# Editing a minibinder against a Photorhabdus DUF551 protein

The binder covered a surface of strands and neighbouring loops on a DUF551 domain-containing protein from Photorhabdus. The strands presented aromatic and aliphatic side chains, while one loop carried two adjacent glutamates. The binder, 82 residues long, met this surface with its first and third helices.

Target sequence: MGKMTFVVEYEDGKEPAASFNTDILGGRLVIISLGDRVTPEWISIEDELPSERIGSNILLVTDAQGFVTCDWFNHCIGDFEENSSNVTHWMELPEPPEEVKLNNELEGVE

Starting binder: SGPLSPAENARAREYRRQLFHRAAREIRAAAQRGASRQELEAIARRYYQELRRRYPNYDPFFVEKFLEVLLAWPRVLLLARQ

Backbone model:
Amino acid sequence: MGKMTFVVEYEDGKEPAASFNTDILGGRLVIISLGDRVTPEWISIEDELPSERIGSNILLVTDAQGFVTCDWFNHCIGDFEENSSNVTHWMELPEPPEEVKLNNELEGVE
Amino acid sequence: SGPLSPAENARAREYRRQLFHRAAREIRAAAQRGASRQELEAIARRYYQELRRRYPNYDPFFVEKFLEVLLAWPRVLLLARQ
Repeated sequence: MGKMTFVVEYEDGKEPAASFNTDILGGRLVIISLGDRVTPEWISIEDELPSERIGSNILLVTDAQGFVTCDWFNHCIGDFEENSSNVTHWMELPEPPEEVKLNNELEGVE
Repeated sequence: SGPLSPAENARAREYRRQLFHRAAREIRAAAQRGASRQELEAIARRYYQELRRRYPNYDPFFVEKFLEVLLAWPRVLLLARQ
């Protein structure tokens, strides 16, 4: 028996109060977050470019054909360095899955 | 040895970008054939060494960033659960 994740939409101002341990469909509410944290959010370059906070961190990028790769944003030129003029959307990299972290640890001898 | 002239730097940047795209395509193709993470990283490091051999005086920030980006690609492929 495992955990389930729900994303629920309410009209603005109609969000119910919720707290940890609230009963949800016979289960206990253990994680609460604002917004949809399940669906990845691609950011259009027409809406927002990476901020100064991002610095030169490695990002996911995609083009109009949906080809996904990694790149970084060069603030000095105002564009992505390896895929200049081709990027349509970007997002921060998620943390690696635990499966990947475990494999790395096993190669390095626990 | 000293920094590259502006003309040499422009050529190095263009070469690095072309090399990046070749490396990325090779890594993706190898992943599709079932290559291990170690094999994918080896491809990235091979292209990194090629860049260093061709332009040994290239700004180390961009050379190290080149490797960092290519090594992140196997991580992305694992997240996609292919």

All structures and outcomes described here were computed from predictions of the interface, and none was measured. Each mutant was made from, and compared with, the best design so far, called the reference. The starting binder was the first reference.

## Mutant 1: H21->F and F61->V

Binder H21, in helix 1, hydrogen-bonded to the backbone of target E82, and binder F61, in helix 3, rested against target W72. Following H21->F and F61->V, predicted binding was reduced. Neither new residue held a steady contact, and binder R17 also lost its bond to the E82 backbone. Either the missing polar group or the missing ring could have been responsible, and both edits were dropped.

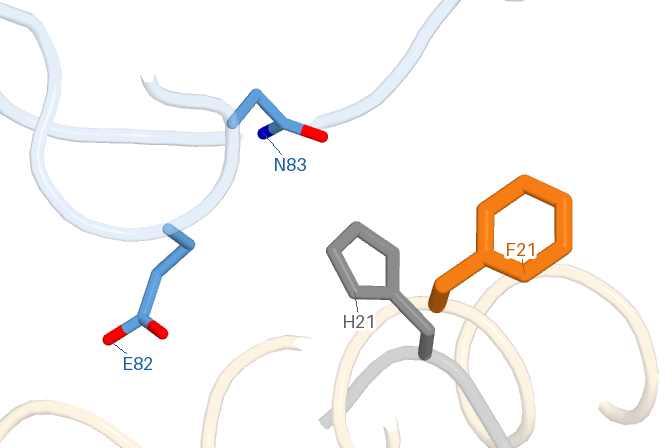
H21->F beside target E82 and N83, with the old side chain gray, the new one orange and target residues blue. These views use one predicted model apiece and draw its polar contacts as dashes; the discussion ignores those that don't recur across predictions.

## Mutant 2: R37->G

Binder R37 sat in helix 2 and had no steady partner on the target. On this prediction, R37->G would make binding weaker, so it was not kept. The glycine only grazed target L106, while binder K65 lost its hold on target S56. Glycine can loosen a helix, but the local contacts offered no clear explanation.

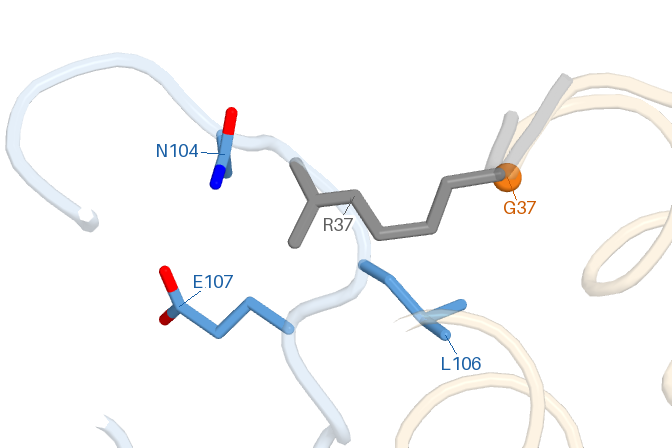
R37->G with target N104, L106 and E107.

## Mutant 3: R16->L and L79->Q

Binder R16, in helix 1, lay against target E81 and formed salt bridges with both E81 and E82. Binder L79, in helix 3, made no lasting contact. With R16->L and L79->Q, computed binding deteriorated sharply relative to the reference. The binder could no longer be placed with confidence, and the pair was rejected. Loss of the salt bridges was a plausible cause, although this mutant did not separate the edits.

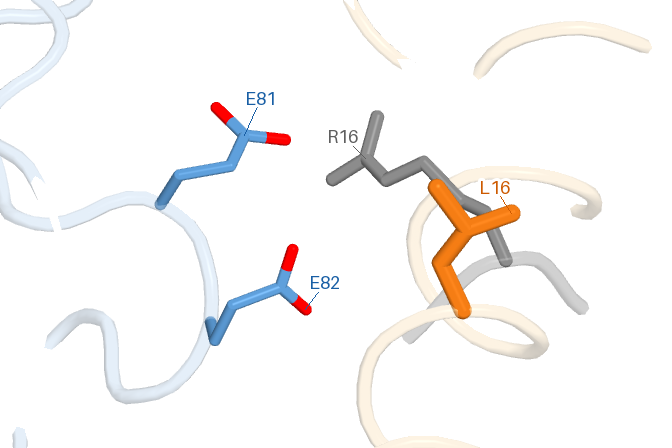
R16->L with target E81 and E82.

## Mutant 4: R75->S and L79->E

Near the end of helix 3, binder R75 brushed target L93 and P94, while binder L79 had no steady partner. The modelled result of R75->S with L79->E was a probable loss in affinity, and neither was retained. Serine made no steady contact, and glutamate just reached target P97. Moving the binder's charge toward negative may have suited this acidic target poorly.

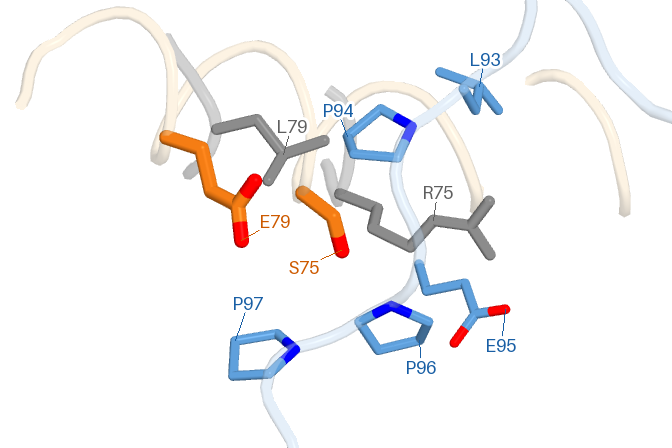
R75->S and L79->E along target residues L93 to P97.

## Mutant 5: V69->E

Binder V69, in helix 3, packed against C70 in a target strand. Per the model, V69->E probably lowered affinity greatly. No reliable binding arrangement emerged, so valine stayed. The site probably needed a compact nonpolar group, since a glutamate there would have to shed water close to target D71 and E82, both also negative.

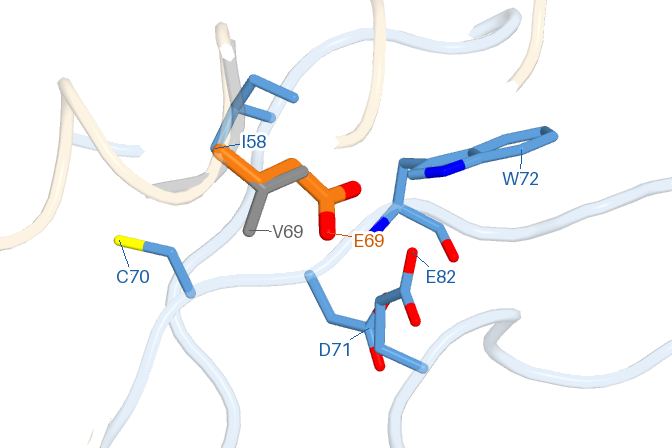
V69->E laid onto the reference pose, with target I58, C70, D71, W72 and E82.

## Mutant 6: R37->V

This edit returned to binder R37, which lacked a steady target contact. When R37->V was introduced into the reference, predicted binding declined, and arginine was kept. Valine found no partner either, and binder K65 again parted from target S56. Both valine and glycine favor helices less than arginine does, which suggested an indirect effect through helix 2.

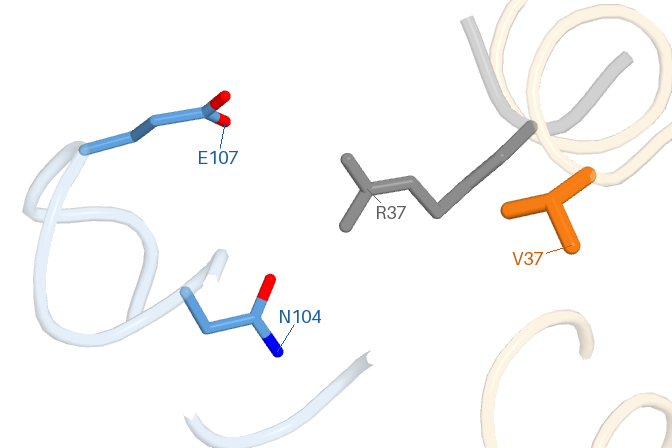
R37->V with target N104 and E107.

## Mutant 7: R28->Q

Binder R28, in helix 1, leaned on the ring of target F67. Following R28->Q, predicted binding was enhanced, and this mutant became the reference. Glutamine touched F67 only lightly, but binder A24 and R25 now packed against that ring, and binder A72 met target I58. The shorter side chain may have let helix 1 settle closer, outweighing the loss of hydrogen bonds from binder R17, H21 and K65.

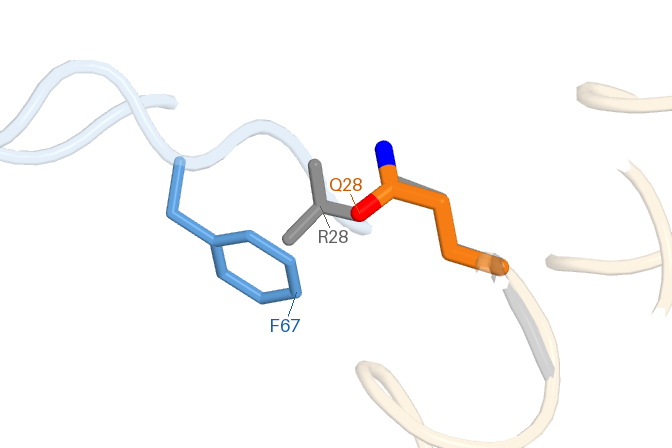
R28->Q beside target F67, with the old binder laid onto the new pose.

## Mutant 8: F62->R and W73->H

In helix 3, binder F62 contacted target W72 and E81, and binder W73 covered target V68, T69 and C70. On this prediction, F62->R with W73->H would make binding much weaker. The binder adopted a different pose, with histidine against target W72 and arginine lacking a steady partner. One or both original rings had probably helped to seat the helix, and both were retained.

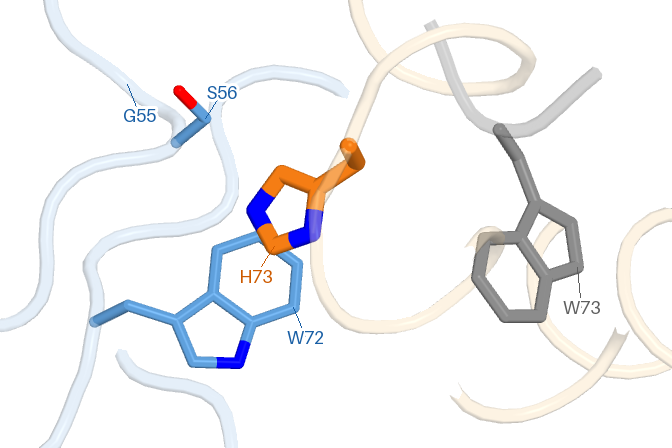
W73->H with target G55, S56 and W72, the old binder laid onto the new pose.

## Mutant 9: H21->Q and R75->E

In the reference, binder H21 now rested on target F67, while binder R75 had no steady contact. With H21->Q and R75->E, computed binding improved, and both edits were carried forward. Glutamine skimmed target N83 and N86, and glutamate engaged nothing consistently. These faint contacts did not explain the gain, and neither edit could be credited alone.

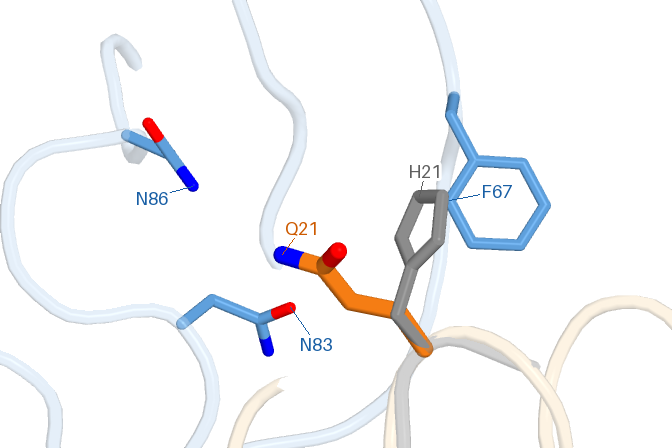
H21->Q with target F67, N83 and N86.

## Mutant 10: R17->T

Binder R17, in helix 1, by now made only glancing contact with target E82, S84 and N86. The prediction for R17->T was probably no real difference in affinity, so the reference stood. Threonine packed against target N83, binder R13 bonded to the backbone of target E81, and binder V69 reached target E82. The long arginine thus appeared dispensable, although the new contacts brought no net benefit.

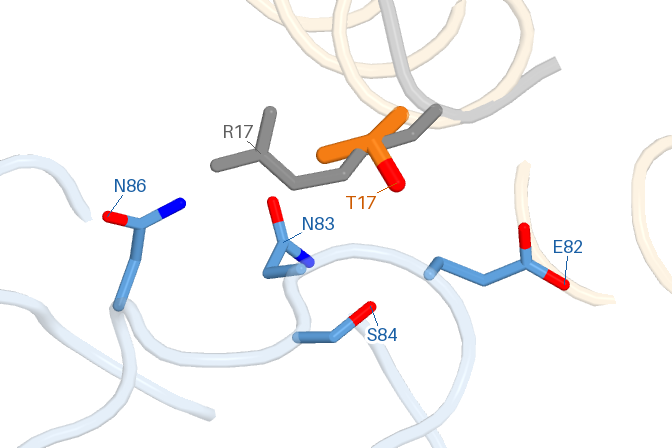
R17->T with target E82, N83, S84 and N86.

## Mutant 11: R17->N

The same binder arginine, loosely touching the target loop, was next replaced by asparagine. Per the model, R17->N probably boosted affinity, and it joined the reference. Asparagine hydrogen-bonded to the backbone of target E81, E82 and S84 and to the S84 side chain. Both it and binder V69 also packed against E82. A short amide, able to donate and accept hydrogen bonds, apparently matched this loop better than arginine or threonine.

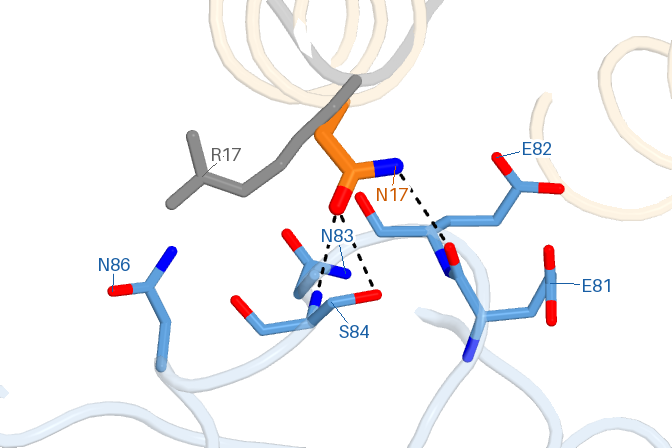
R17->N with target E81, E82, N83, S84 and N86.

## Mutant 12: R16->V and F62->H

Binder R16 bridged target E81 and E82, and binder F62 lay against E81. When R16->V and F62->H were introduced, predicted binding declined steeply, and they were discarded. The binder's position became uncertain. Both edits altered partners of E81, so the grip on the acidic loop had probably failed, though the share of each edit was unknown.

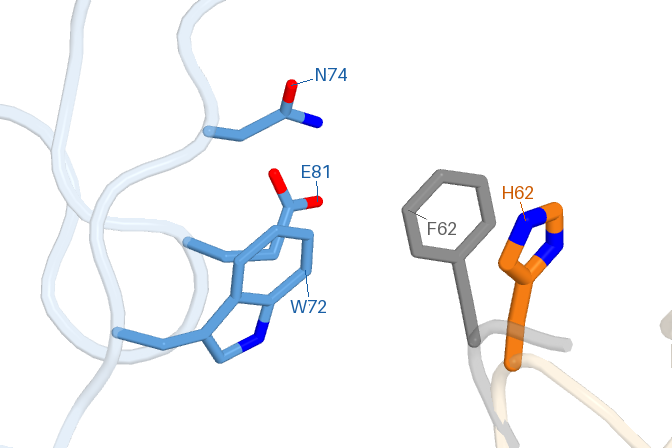
F62->H laid onto the reference pose, with target W72, N74 and E81.

## Mutant 13: R16->L

Here binder R16, the salt-bridge partner of target E81 and E82, was changed alone. Following R16->L, predicted binding was greatly reduced, and no dependable pose was found. Leucine suits a helix and offers nonpolar bulk, so the likely deficit was arginine's charge and reach. Arginine stayed, and its loss could by itself have accounted for mutant 3.

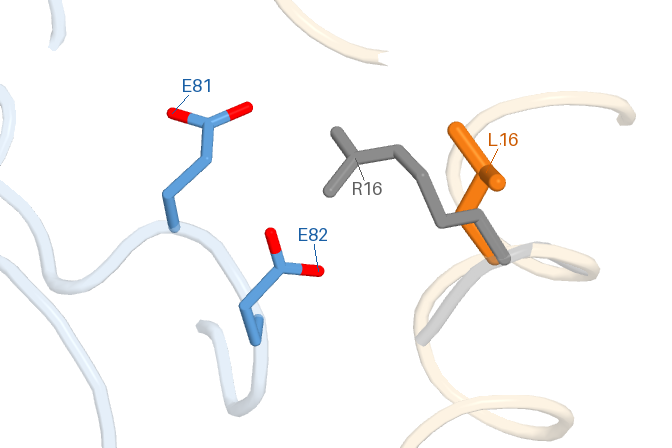
R16->L laid onto the reference pose, with target E81 and E82.

## Mutant 14: F20->W and A24->Y

In helix 1, binder F20 lay on target E82 and N83, and binder A24 on target F67. On this prediction, F20->W with A24->Y would make binding far weaker, so neither was adopted. Both new rings reached target T69, and tyrosine bonded to the backbone of target V68. However, binder N17 lost its backbone bonds to target E81 and S84. The added bulk may have pried helix 1 away from the loop, costing more than the new contacts returned.

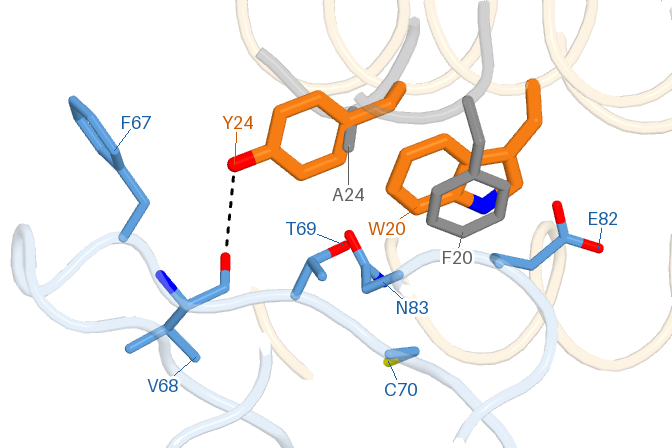
F20->W and A24->Y with target F67 to C70, E82 and N83.

## Mutant 15: V69->F

Binder V69 now nestled among target C70, D71 and E82. With V69->F, computed binding deteriorated severely, and the edit was rejected. The ring reached target I58 and W72 but gave up E82, while binder E68 lost target I58 and binder F20 lost target N83. Phenylalanine was probably too large. Together with the glutamate mutant, this suggested limits on both size and charge.

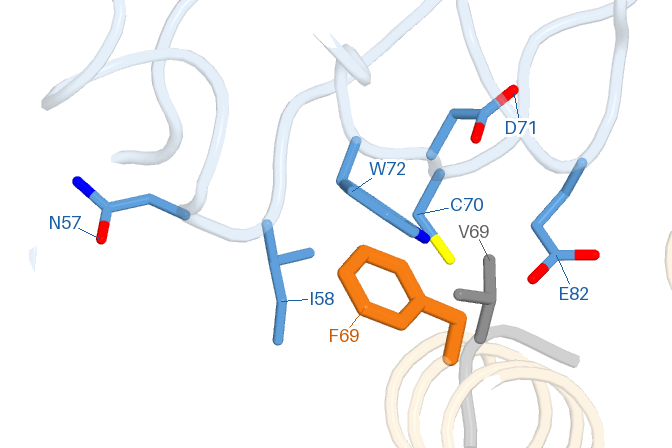
V69->F with target N57, I58, C70, D71, W72 and E82.

## Mutant 16: R16->D and F62->N

Binder R16 and F62 both touched target E81, with the arginine also pairing with target E82. The modelled result of R16->D with F62->N was a large probable loss in affinity. No convincing complex formed, and the reference stood. Aspartate would presumably repel the two glutamates, and removing the aromatic ring may have added to the damage.

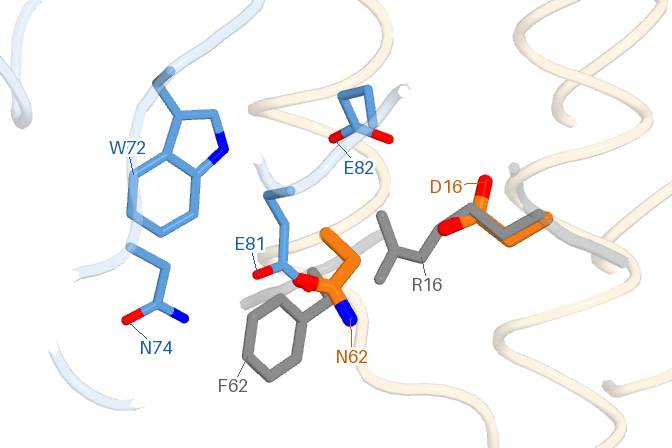
R16->D and F62->N laid onto the reference pose, with target W72, N74, E81 and E82.

## Mutant 17: Q28->E

Binder Q28 made only light contact with target F67. Per the model, Q28->E probably lowered affinity by a wide margin, so glutamine remained. Glutamate packed against F67 and binder Q21 bonded to target N83, but binder N17 lost its packing on target E82 and its bond to the target S84 backbone. Because the edit barely changed size, negative charge near an acidic target was the likelier cause.

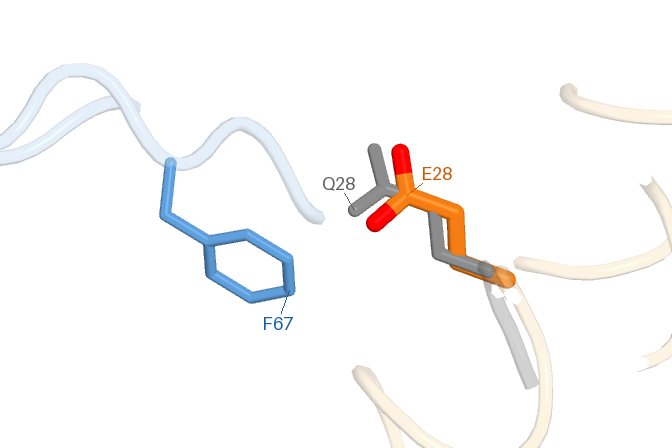
Q28->E beside target F67.

## Mutant 18: F66->Y and A72->G

In helix 3, binder F66 grazed target E82, and binder A72 sat against target I58. When F66->Y and A72->G were introduced, predicted binding declined drastically. The binder had no trustworthy placement, and both edits were dropped. The added hydroxyl may have crowded the loop, or glycine may have removed packing and destabilized the helix.

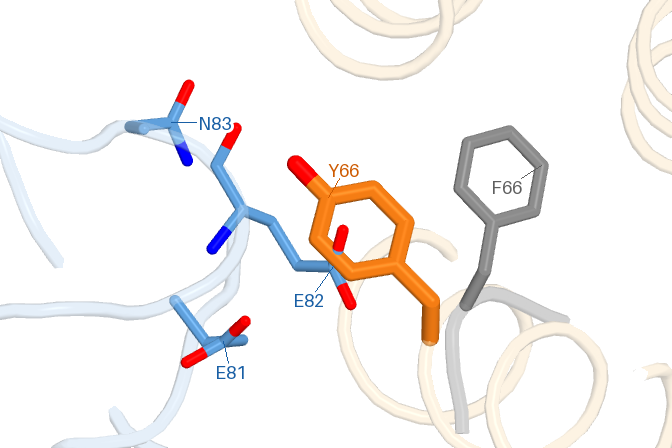
F66->Y laid onto the reference pose, with target E81, E82 and N83.

## Mutant 19: R13->A

Binder R13, in helix 1, formed a salt bridge with target E81 and a hydrogen bond with target S84. Following R13->A, predicted binding was essentially unaltered, and the reference was kept. Alanine made no steady contact, but binder K65 bonded to the backbone of target S56 and binder V69 met target I58. Either these compensated, or this salt bridge contributed little.

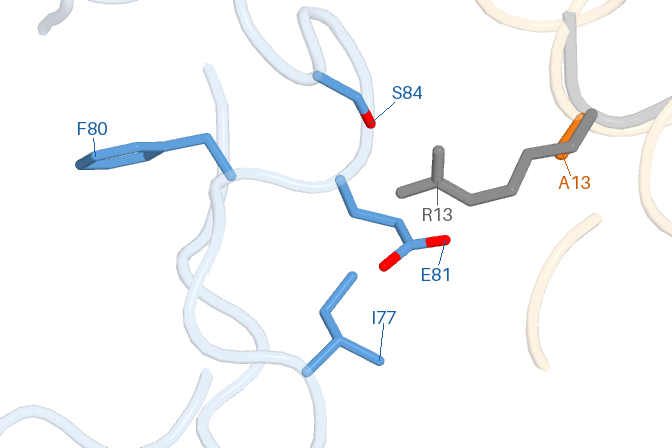
R13->A with target I77, F80, E81 and S84.

## The final design and what the target wants

The best design was mutant 11, carrying N17, Q21, Q28 and E75. It was predicted to bind far better than the starting binder, with a confidently modelled interface.

Final binder: SGPLSPAENARAREYRNQLFQRAAREIQAAAQRGASRQELEAIARRYYQELRRRYPNYDPFFVEKFLEVLLAWPEVLLLARQ

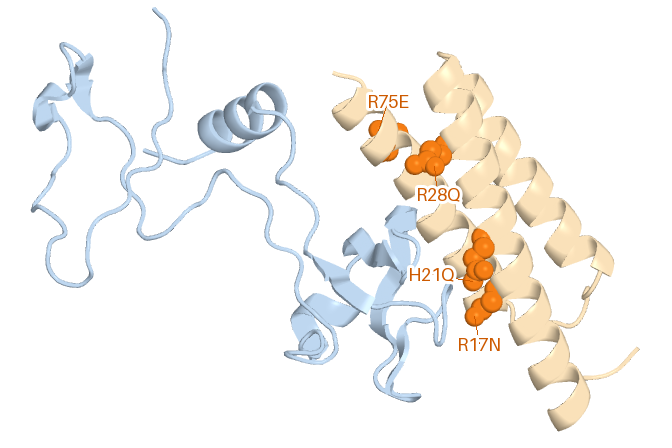
The final complex, with the target pale blue, the binder pale orange and side chains that differ from the start as orange spheres.

At the target's E81 to S84 loop, the predictions favored arginine at binder position 16 to pair with both glutamates, and asparagine at 17 to bond to the backbone. The charge at 13 was dispensable. Beside target F67, they favored neutral glutamine at binder position 28, with binder A24 and R25 against the ring.

Along the target strands, they favored a compact, nonpolar valine at binder position 69. They also supported keeping binder F20, F61, F62, F66 and W73 and the alanines at 24 and 72, although these were changed only in pairs. The changes to avoid were loss of binder R16, negative charge at 28 or 69, extra bulk at 69 or at 20 and 24 together, and poor helix formers at 37. Added contacts did not ensure stronger predicted binding, particularly when the hold on the acidic loop was disturbed.